Changing a nanobody against the antidote protein HigA

The target is a bacterial addiction module antidote protein of the HigA family.

Target sequence: MKKLTPIHPGNILLEEFLVPLSINMRQLALAIHVPSGRISQIINGKRDITVNTAYRLGKYFRTGPEFWLNLQQQYNLRINFEDWNQIKSTVPFCDHLAA

Starting nanobody, numbered sequentially along the chain: QVQLQESGGGLVQAGGSLRLSCAASGGIYNIKDLGWFRQAPGKEREFVAASLWLLGRTYYADSVRGRFTISRDNAKNTVYLEMNSLKPEDTAVYYCAATGRSLSGDPYSPVEKFWGQGTQVTVSS

All structures and binding outcomes here are computer predictions, not measurements.

1. The first mutant makes two CDR2 changes, R57Q and Y59R. Arg57 hydrogen-bonds to the backbone of target Arg62, while Tyr59 lies against target Leu21 and Phe61 and bonds to the Phe61 backbone. Calculations indicate that the pair strongly disfavors complex formation, and no reliable pose emerges. Putting a charge in place of a ring beside hydrophobic residues may be costly, though either change could be responsible. The starting design remains the running best.

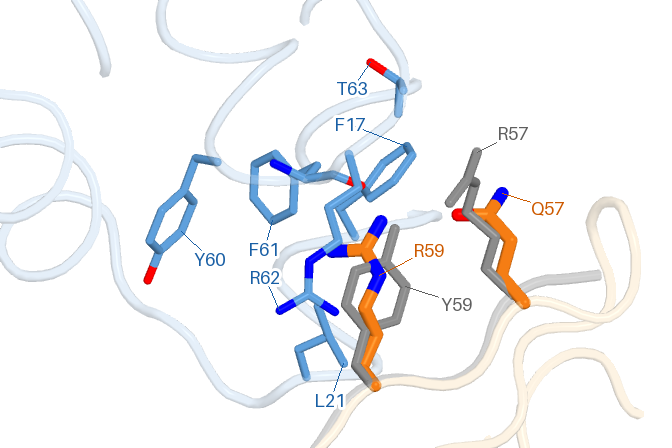
Y59R and R57Q laid onto the earlier pose near target Leu21, Phe61 and Arg62, with old side chains gray, new ones orange and target residues blue. Dashes in these pictures mark polar contacts in a single prediction; some don't hold up in repeat predictions, and the text doesn't count them.

2. V111T alters a CDR3 valine that rests against target Glu15. Swapping it in is predicted to leave the nanobody an equally good binder. Thr111 hydrogen-bonds to Glu15 and reaches target Val19, but binder Arg101 loses its salt bridge to Glu15, so gain and loss may cancel. The change is not kept.

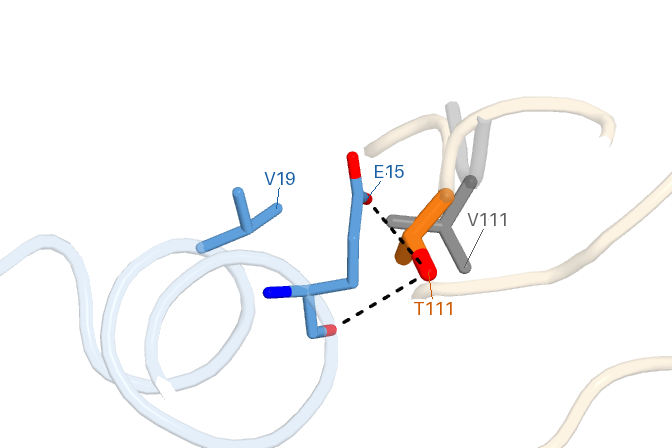
V111T beside target Glu15 and Val19.

3. L52E replaces a CDR2 leucine in contact with target Pro20 and Leu21. This mutant is likely a far poorer binder than the running best, and the model cannot place it with confidence. A carboxylate probably sheds water against this nonpolar patch and gains no partner in return. Leu52 stays.

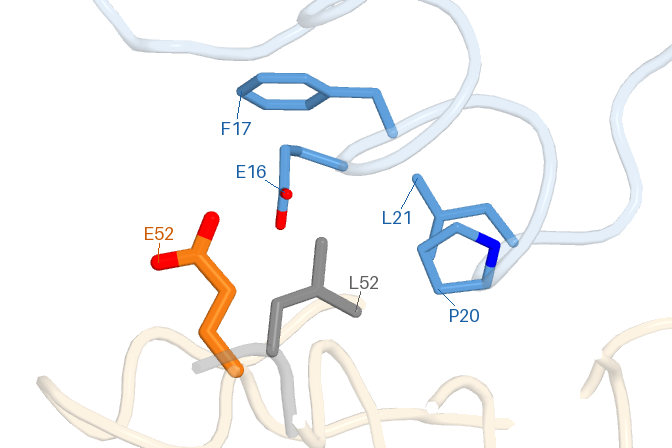
L52E laid onto the earlier pose near target Phe17, Pro20 and Leu21.

4. D33L in CDR1 comes with P110E in CDR3. Asp33 touches target Pro20 and sits near the like charge of target Glu16, while Pro110 only grazes target Glu15. Predicted binding is much looser, with no dependable pose, and both are dropped. Leucine may suit the partly polar site poorly, or Glu110 may repel Glu15 and relax the loop.

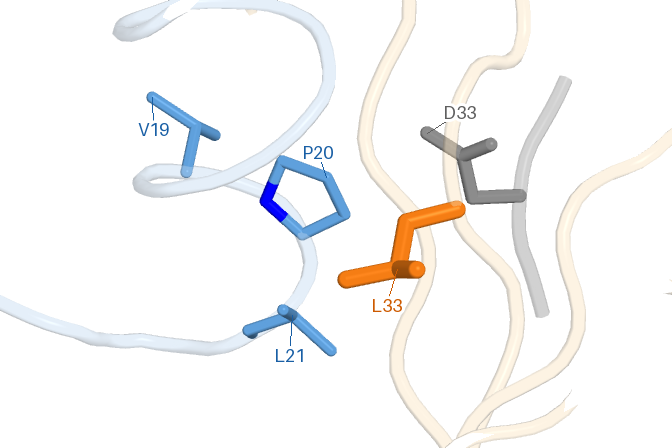
D33L laid onto the earlier pose near target Val19, Pro20 and Leu21.

5. R57D reverses the charge of the CDR2 residue that bonds to the backbone of target Arg62. The mutant is expected to show far weaker binding than the running best, and its placement is uncertain. An acid might seem a natural partner for Arg62, but aspartate is short and cannot donate a hydrogen bond, so the backbone contact plausibly matters more than charge pairing. Arg57 is retained.

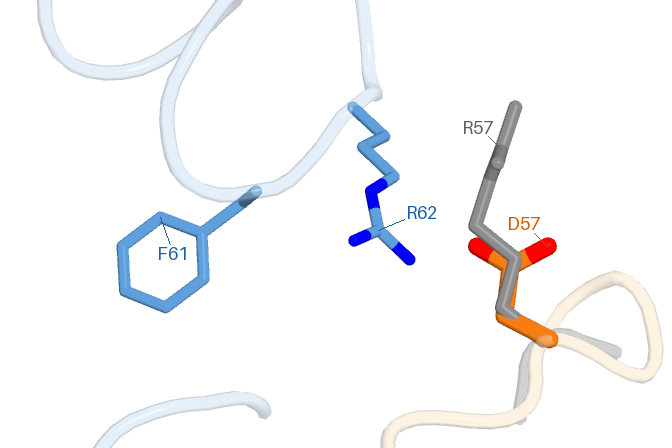
R57D laid onto the earlier pose near target Phe61 and Arg62.

6. L54M and L55D change neighboring CDR2 leucines, the first touching target Glu16 and Phe17, the second target Thr63 and Phe67. Following these changes, the nanobody is predicted to bind much more weakly, without a convincing pose. A charge beside Phe67 is the likelier problem, although methionine is not tested separately. Neither is kept.

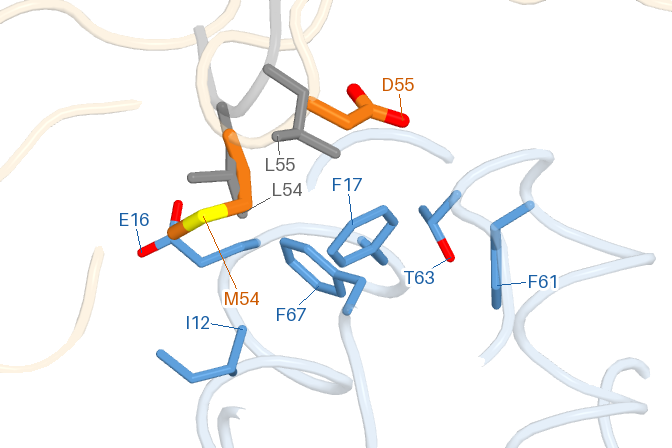
L54M and L55D near target Glu16, Phe17, Thr63 and Phe67.

7. G100L and K113L both fall in CDR3. Gly100 has no consistent target contact, whereas Lys113 hydrogen-bonds to target Ser22 and the backbone of Val19 and Pro20. Calculations show the pair heavily disfavoring the complex, with no trustworthy placement. A leucine side chain cannot make those bonds, and losing glycine could also strain the loop. Both are discarded.

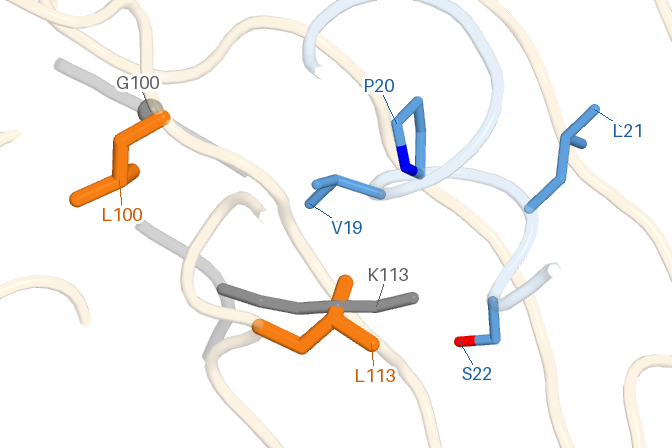
K113L and G100L laid onto the earlier pose near target Val19, Pro20 and Ser22.

8. I28R and D33N both fall in CDR1. Ile28 makes no regular target contact, and Asp33 lies against target Pro20, close to the negative Glu16. Swapping in the pair is predicted to give a stronger binder. Asn33 keeps the Pro20 contact without the charge, and Arg28 stays clear of the target. Binder Leu52 gains target Phe17, while binder Phe37 loses target Leu21 and binder Lys113 its bond to target Pro20. Relief of repulsion is a plausible reason, but neither change is isolated. This mutant becomes the running best.

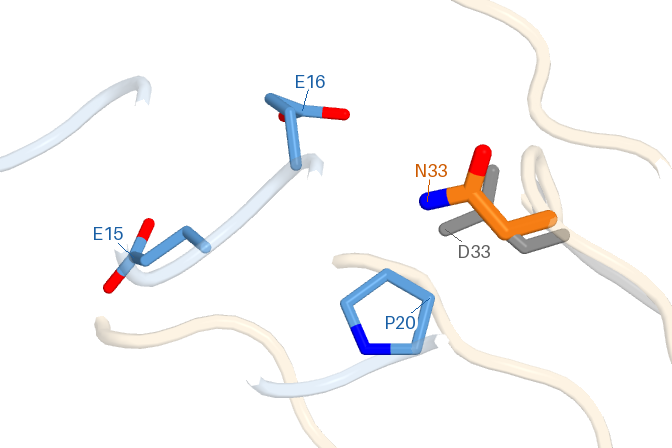
D33N beside target Glu15, Glu16 and Pro20.

9. K32R changes a CDR1 lysine that pairs with target Glu16 in the starting design but has no stable contact in the running best. The mutant is likely a better binder. Arg32 forms a salt bridge with Glu16, probably because its longer, broader side chain reaches the carboxylate more readily. It is carried forward in the new running best.

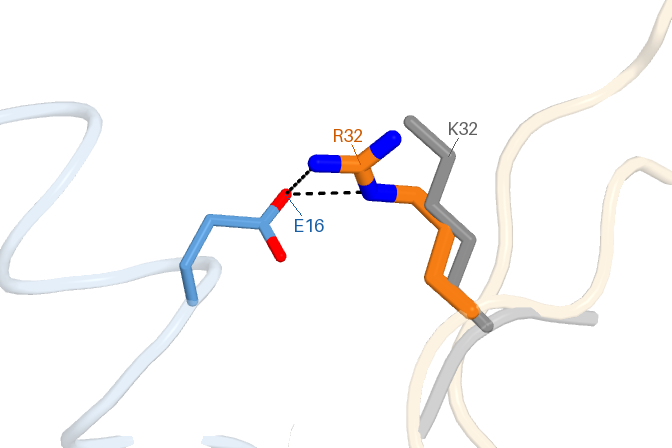
K32R beside target Glu16.

10. N33R in CDR1 is combined with Y108N in CDR3. Asn33 now hydrogen-bonds to target Glu16 as well as touching Pro20, and Tyr108 rests on target Thr5 and bonds to its backbone. Binding is computed to be far looser than for the running best, and the pose is unresolved. Arginine may be too bulky for this site despite its complementary charge, though the two effects are not separated. The pair is set aside.

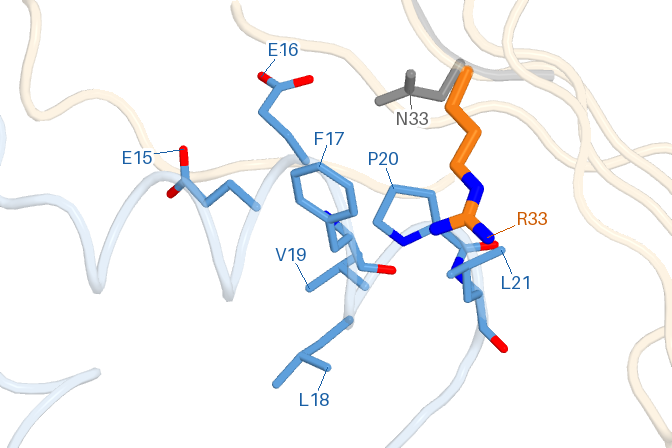
N33R laid onto the earlier pose near target Glu15, Glu16 and Pro20.

11. R101N and V111K alter CDR3 residues facing target Glu15, which Arg101 holds by a salt bridge and Val111 by side-chain contact and a backbone hydrogen bond. The mutant is expected to bind more weakly than the running best. Asn101 leaves the target, Lys111 only repeats the valine's contacts, and binder Lys113 loses its side-chain contact with target Val19. The relocated positive charge apparently fails to replace the bridge. Neither change is adopted.

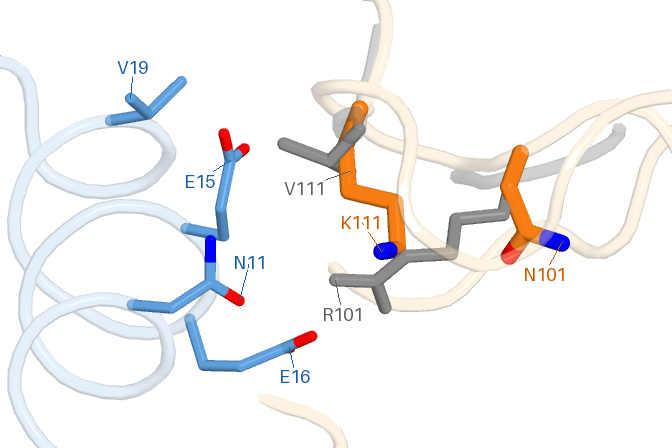
V111K and R101N near target Glu15, Glu16 and Val19.

12. R32Y and L54F introduce aromatic rings in CDR1 and CDR2. Arg32 pairs with target Glu16, and Leu54 touches target Glu16 and Phe67. After these changes, predicted binding is much weaker and no clear pose is found. Tyrosine cannot form the salt bridge, and phenylalanine may crowd the leucine's site. The running best stands.

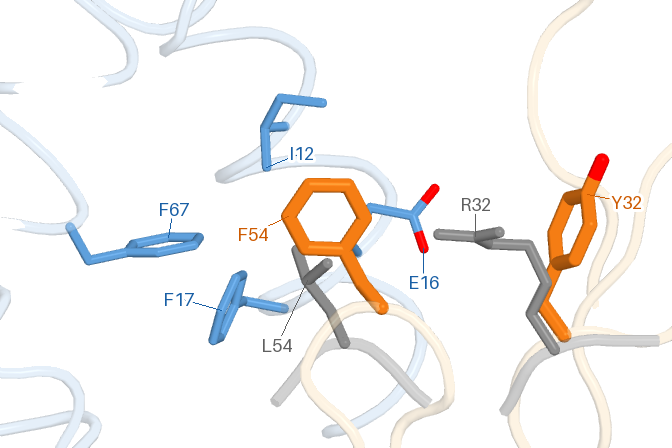
L54F and R32Y near target Glu16, Phe17 and Phe67.

13. L55V in CDR2 is paired with Y108N in CDR3. Leu55 contacts target Thr63 and Phe67, and Tyr108 lies along target Thr5, bonded to its backbone. Calculations indicate that the pair favors complex formation. Val55 meets target Phe17 and Phe67, while Asn108 only brushes Thr5. The compact valine may fit those rings better, though the credit cannot be divided. Asn108 is tolerated here, which casts suspicion on N33R in mutant 10. Both changes enter the running best.

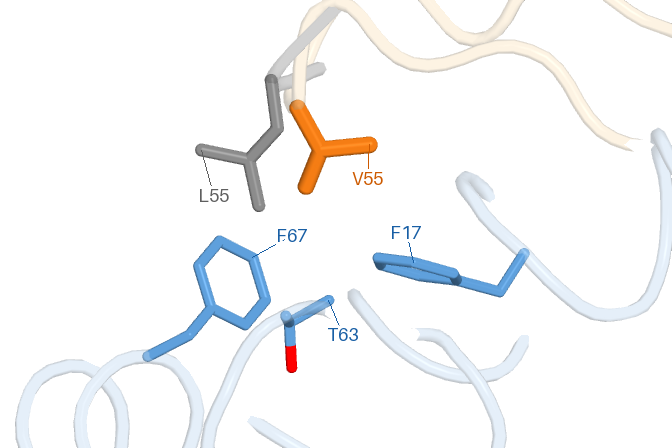
L55V beside target Phe17, Thr63 and Phe67.

14. R101G removes the CDR3 side chain that forms a salt bridge with target Glu15. Swapping in glycine is predicted to leave a far weaker binder, which the model cannot position reliably. The bridge may be only part of the reason, since mutant 11 loses it at less cost. Glycine could also make the loop too flexible. Arg101 stays.

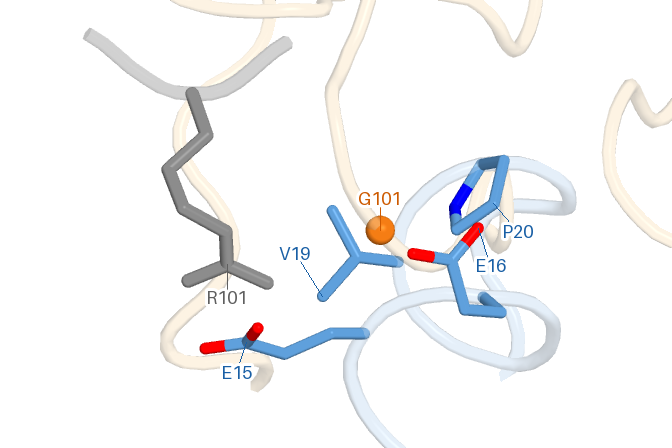
R101G laid onto the earlier pose near target Glu15 and Glu16.

15. N33S in CDR1 comes with R57F in CDR2. Asn33 bonds to target Glu16 and touches Pro20, while Arg57 lies against target Arg62, despite their like charges, and bonds to its backbone. This is likely a much poorer binder than the running best. The pose shifts: Ser33 keeps only Pro20, Phe57 meets target Thr63, and binder Leu54 loses target Phe67. The missing hydrogen bonds may have held the nanobody in register. Both changes are dropped.

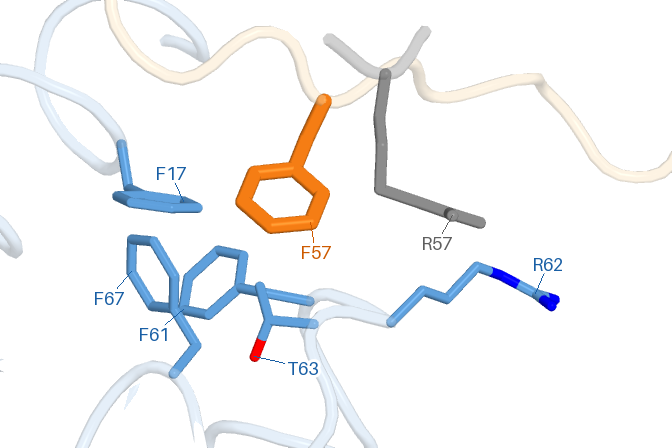
R57F near target Phe61, Arg62 and Thr63.

16. R32Y and R57T replace the arginines that engage target Glu16 and the backbone of target Arg62, respectively. Modelled binding is looser than for the running best. Tyr32 just skims Glu16, Thr57 touches Arg62 without a hydrogen bond, and binder Val111 loses its backbone bond to target Glu15. Light contact seems a poor substitute for these polar links, so both arginines remain.

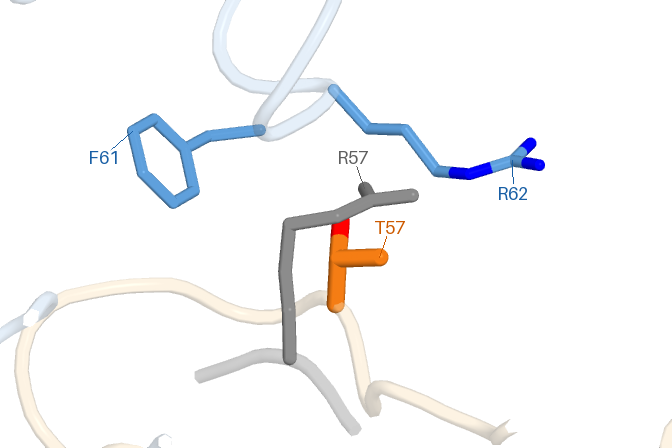
R57T beside target Phe61 and Arg62.

17. R32F in CDR1 is joined by N108D in CDR3. Arg32 pairs with target Glu16, and Asn108 makes slight contact with target Thr5. The mutant is expected to show far weaker binding. Phe32 has no lasting contact, Asp108 grazes target Leu4 and Thr5, and binder Val111 again loses its bond to target Glu15. The missing Glu16 bridge probably contributes, though the new negative charge may too. Neither is carried forward.

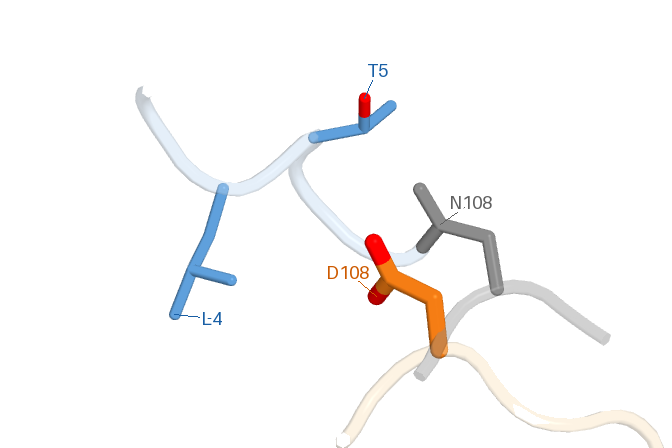
N108D near target Leu4 and Thr5.

18. T58Y changes a CDR2 threonine with no persistent target contact. Following this change, the nanobody is predicted to bind about as strongly as before. Tyr58 also stays off the target, which probably explains the indifference, although binder Arg32 settles more closely against target Glu16. The running best keeps Thr58.

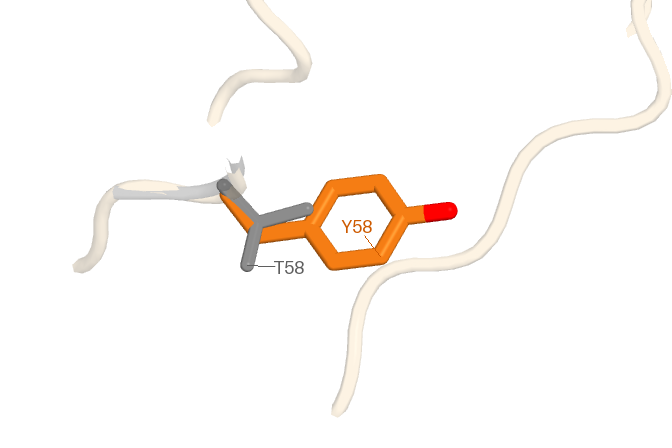
T58Y, with no target residue near enough to be drawn.

19. L52V and V55P both alter CDR2. Leu52 spans target Phe17, Pro20 and Leu21, and Val55 touches target Phe17 and Phe67. Calculations indicate that the pair strongly disfavors the complex. Val52 reaches only Leu21, while Pro55 keeps both rings and adds target Thr63. Lost hydrophobic coverage is a likely cause, though proline may also distort the loop. Neither is kept.

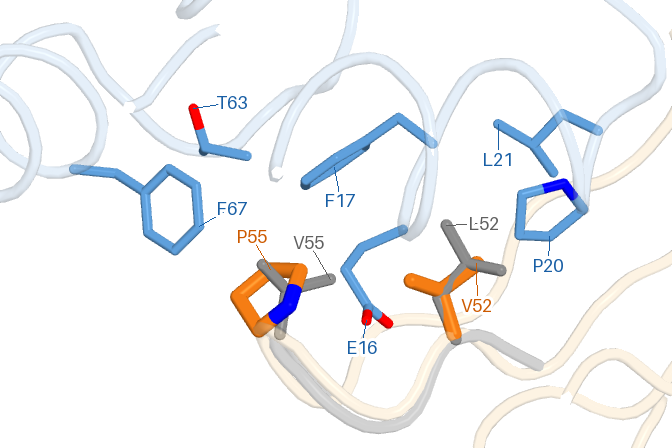
V55P and L52V near target Phe17, Pro20, Leu21 and Phe67.

The best design overall is mutant 13, which carries I28R, K32R, D33N, L55V and Y108N. It has a confidently modelled interface and is predicted to bind far better than the starting design.

Final sequence: QVQLQESGGGLVQAGGSLRLSCAASGGRYNIRNLGWFRQAPGKEREFVAASLWLVGRTYYADSVRGRFTISRDNAKNTVYLEMNSLKPEDTAVYYCAATGRSLSGDPNSPVEKFWGQGTQVTVSS

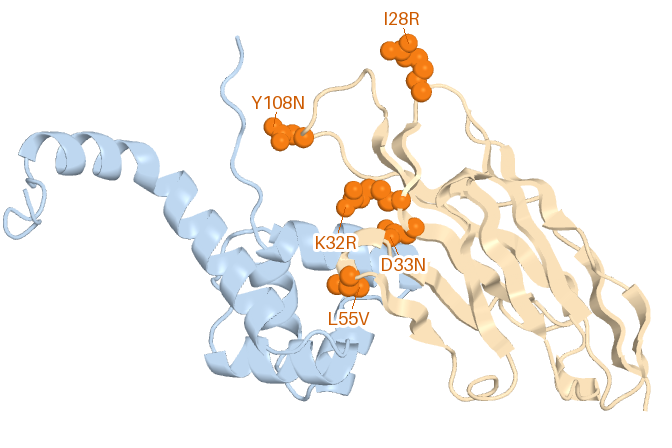
The final complex, with the target pale blue, the binder pale orange and side chains that differ from the start as orange spheres.

Against this target, the predictions favor aliphatic CDR2 side chains on the helical patch of Phe17, Pro20, Leu21 and Phe67: leucine at binder positions 52 and 54, and valine at 55. Binder Tyr59 and framework Phe47 add aromatic contact with target Leu21. For the acidic target residues Glu15 and Glu16, the predictions favor arginine at binder positions 101 and 32, with a neutral asparagine at 33. Hydrogen-bond donors secure the edges, with binder Arg57 reaching the target's Arg62 backbone and binder Lys113 its Val19 backbone and Ser22. Binder positions 58, 108 and 111 appear more forgiving.

The predictions argue against acids on the hydrophobic patch, an acid at binder position 57 despite the nearby target arginine, and glycine at 101. Aromatics at 32 and a shorter residue at 52 also look unfavorable, though these are seen only alongside other changes.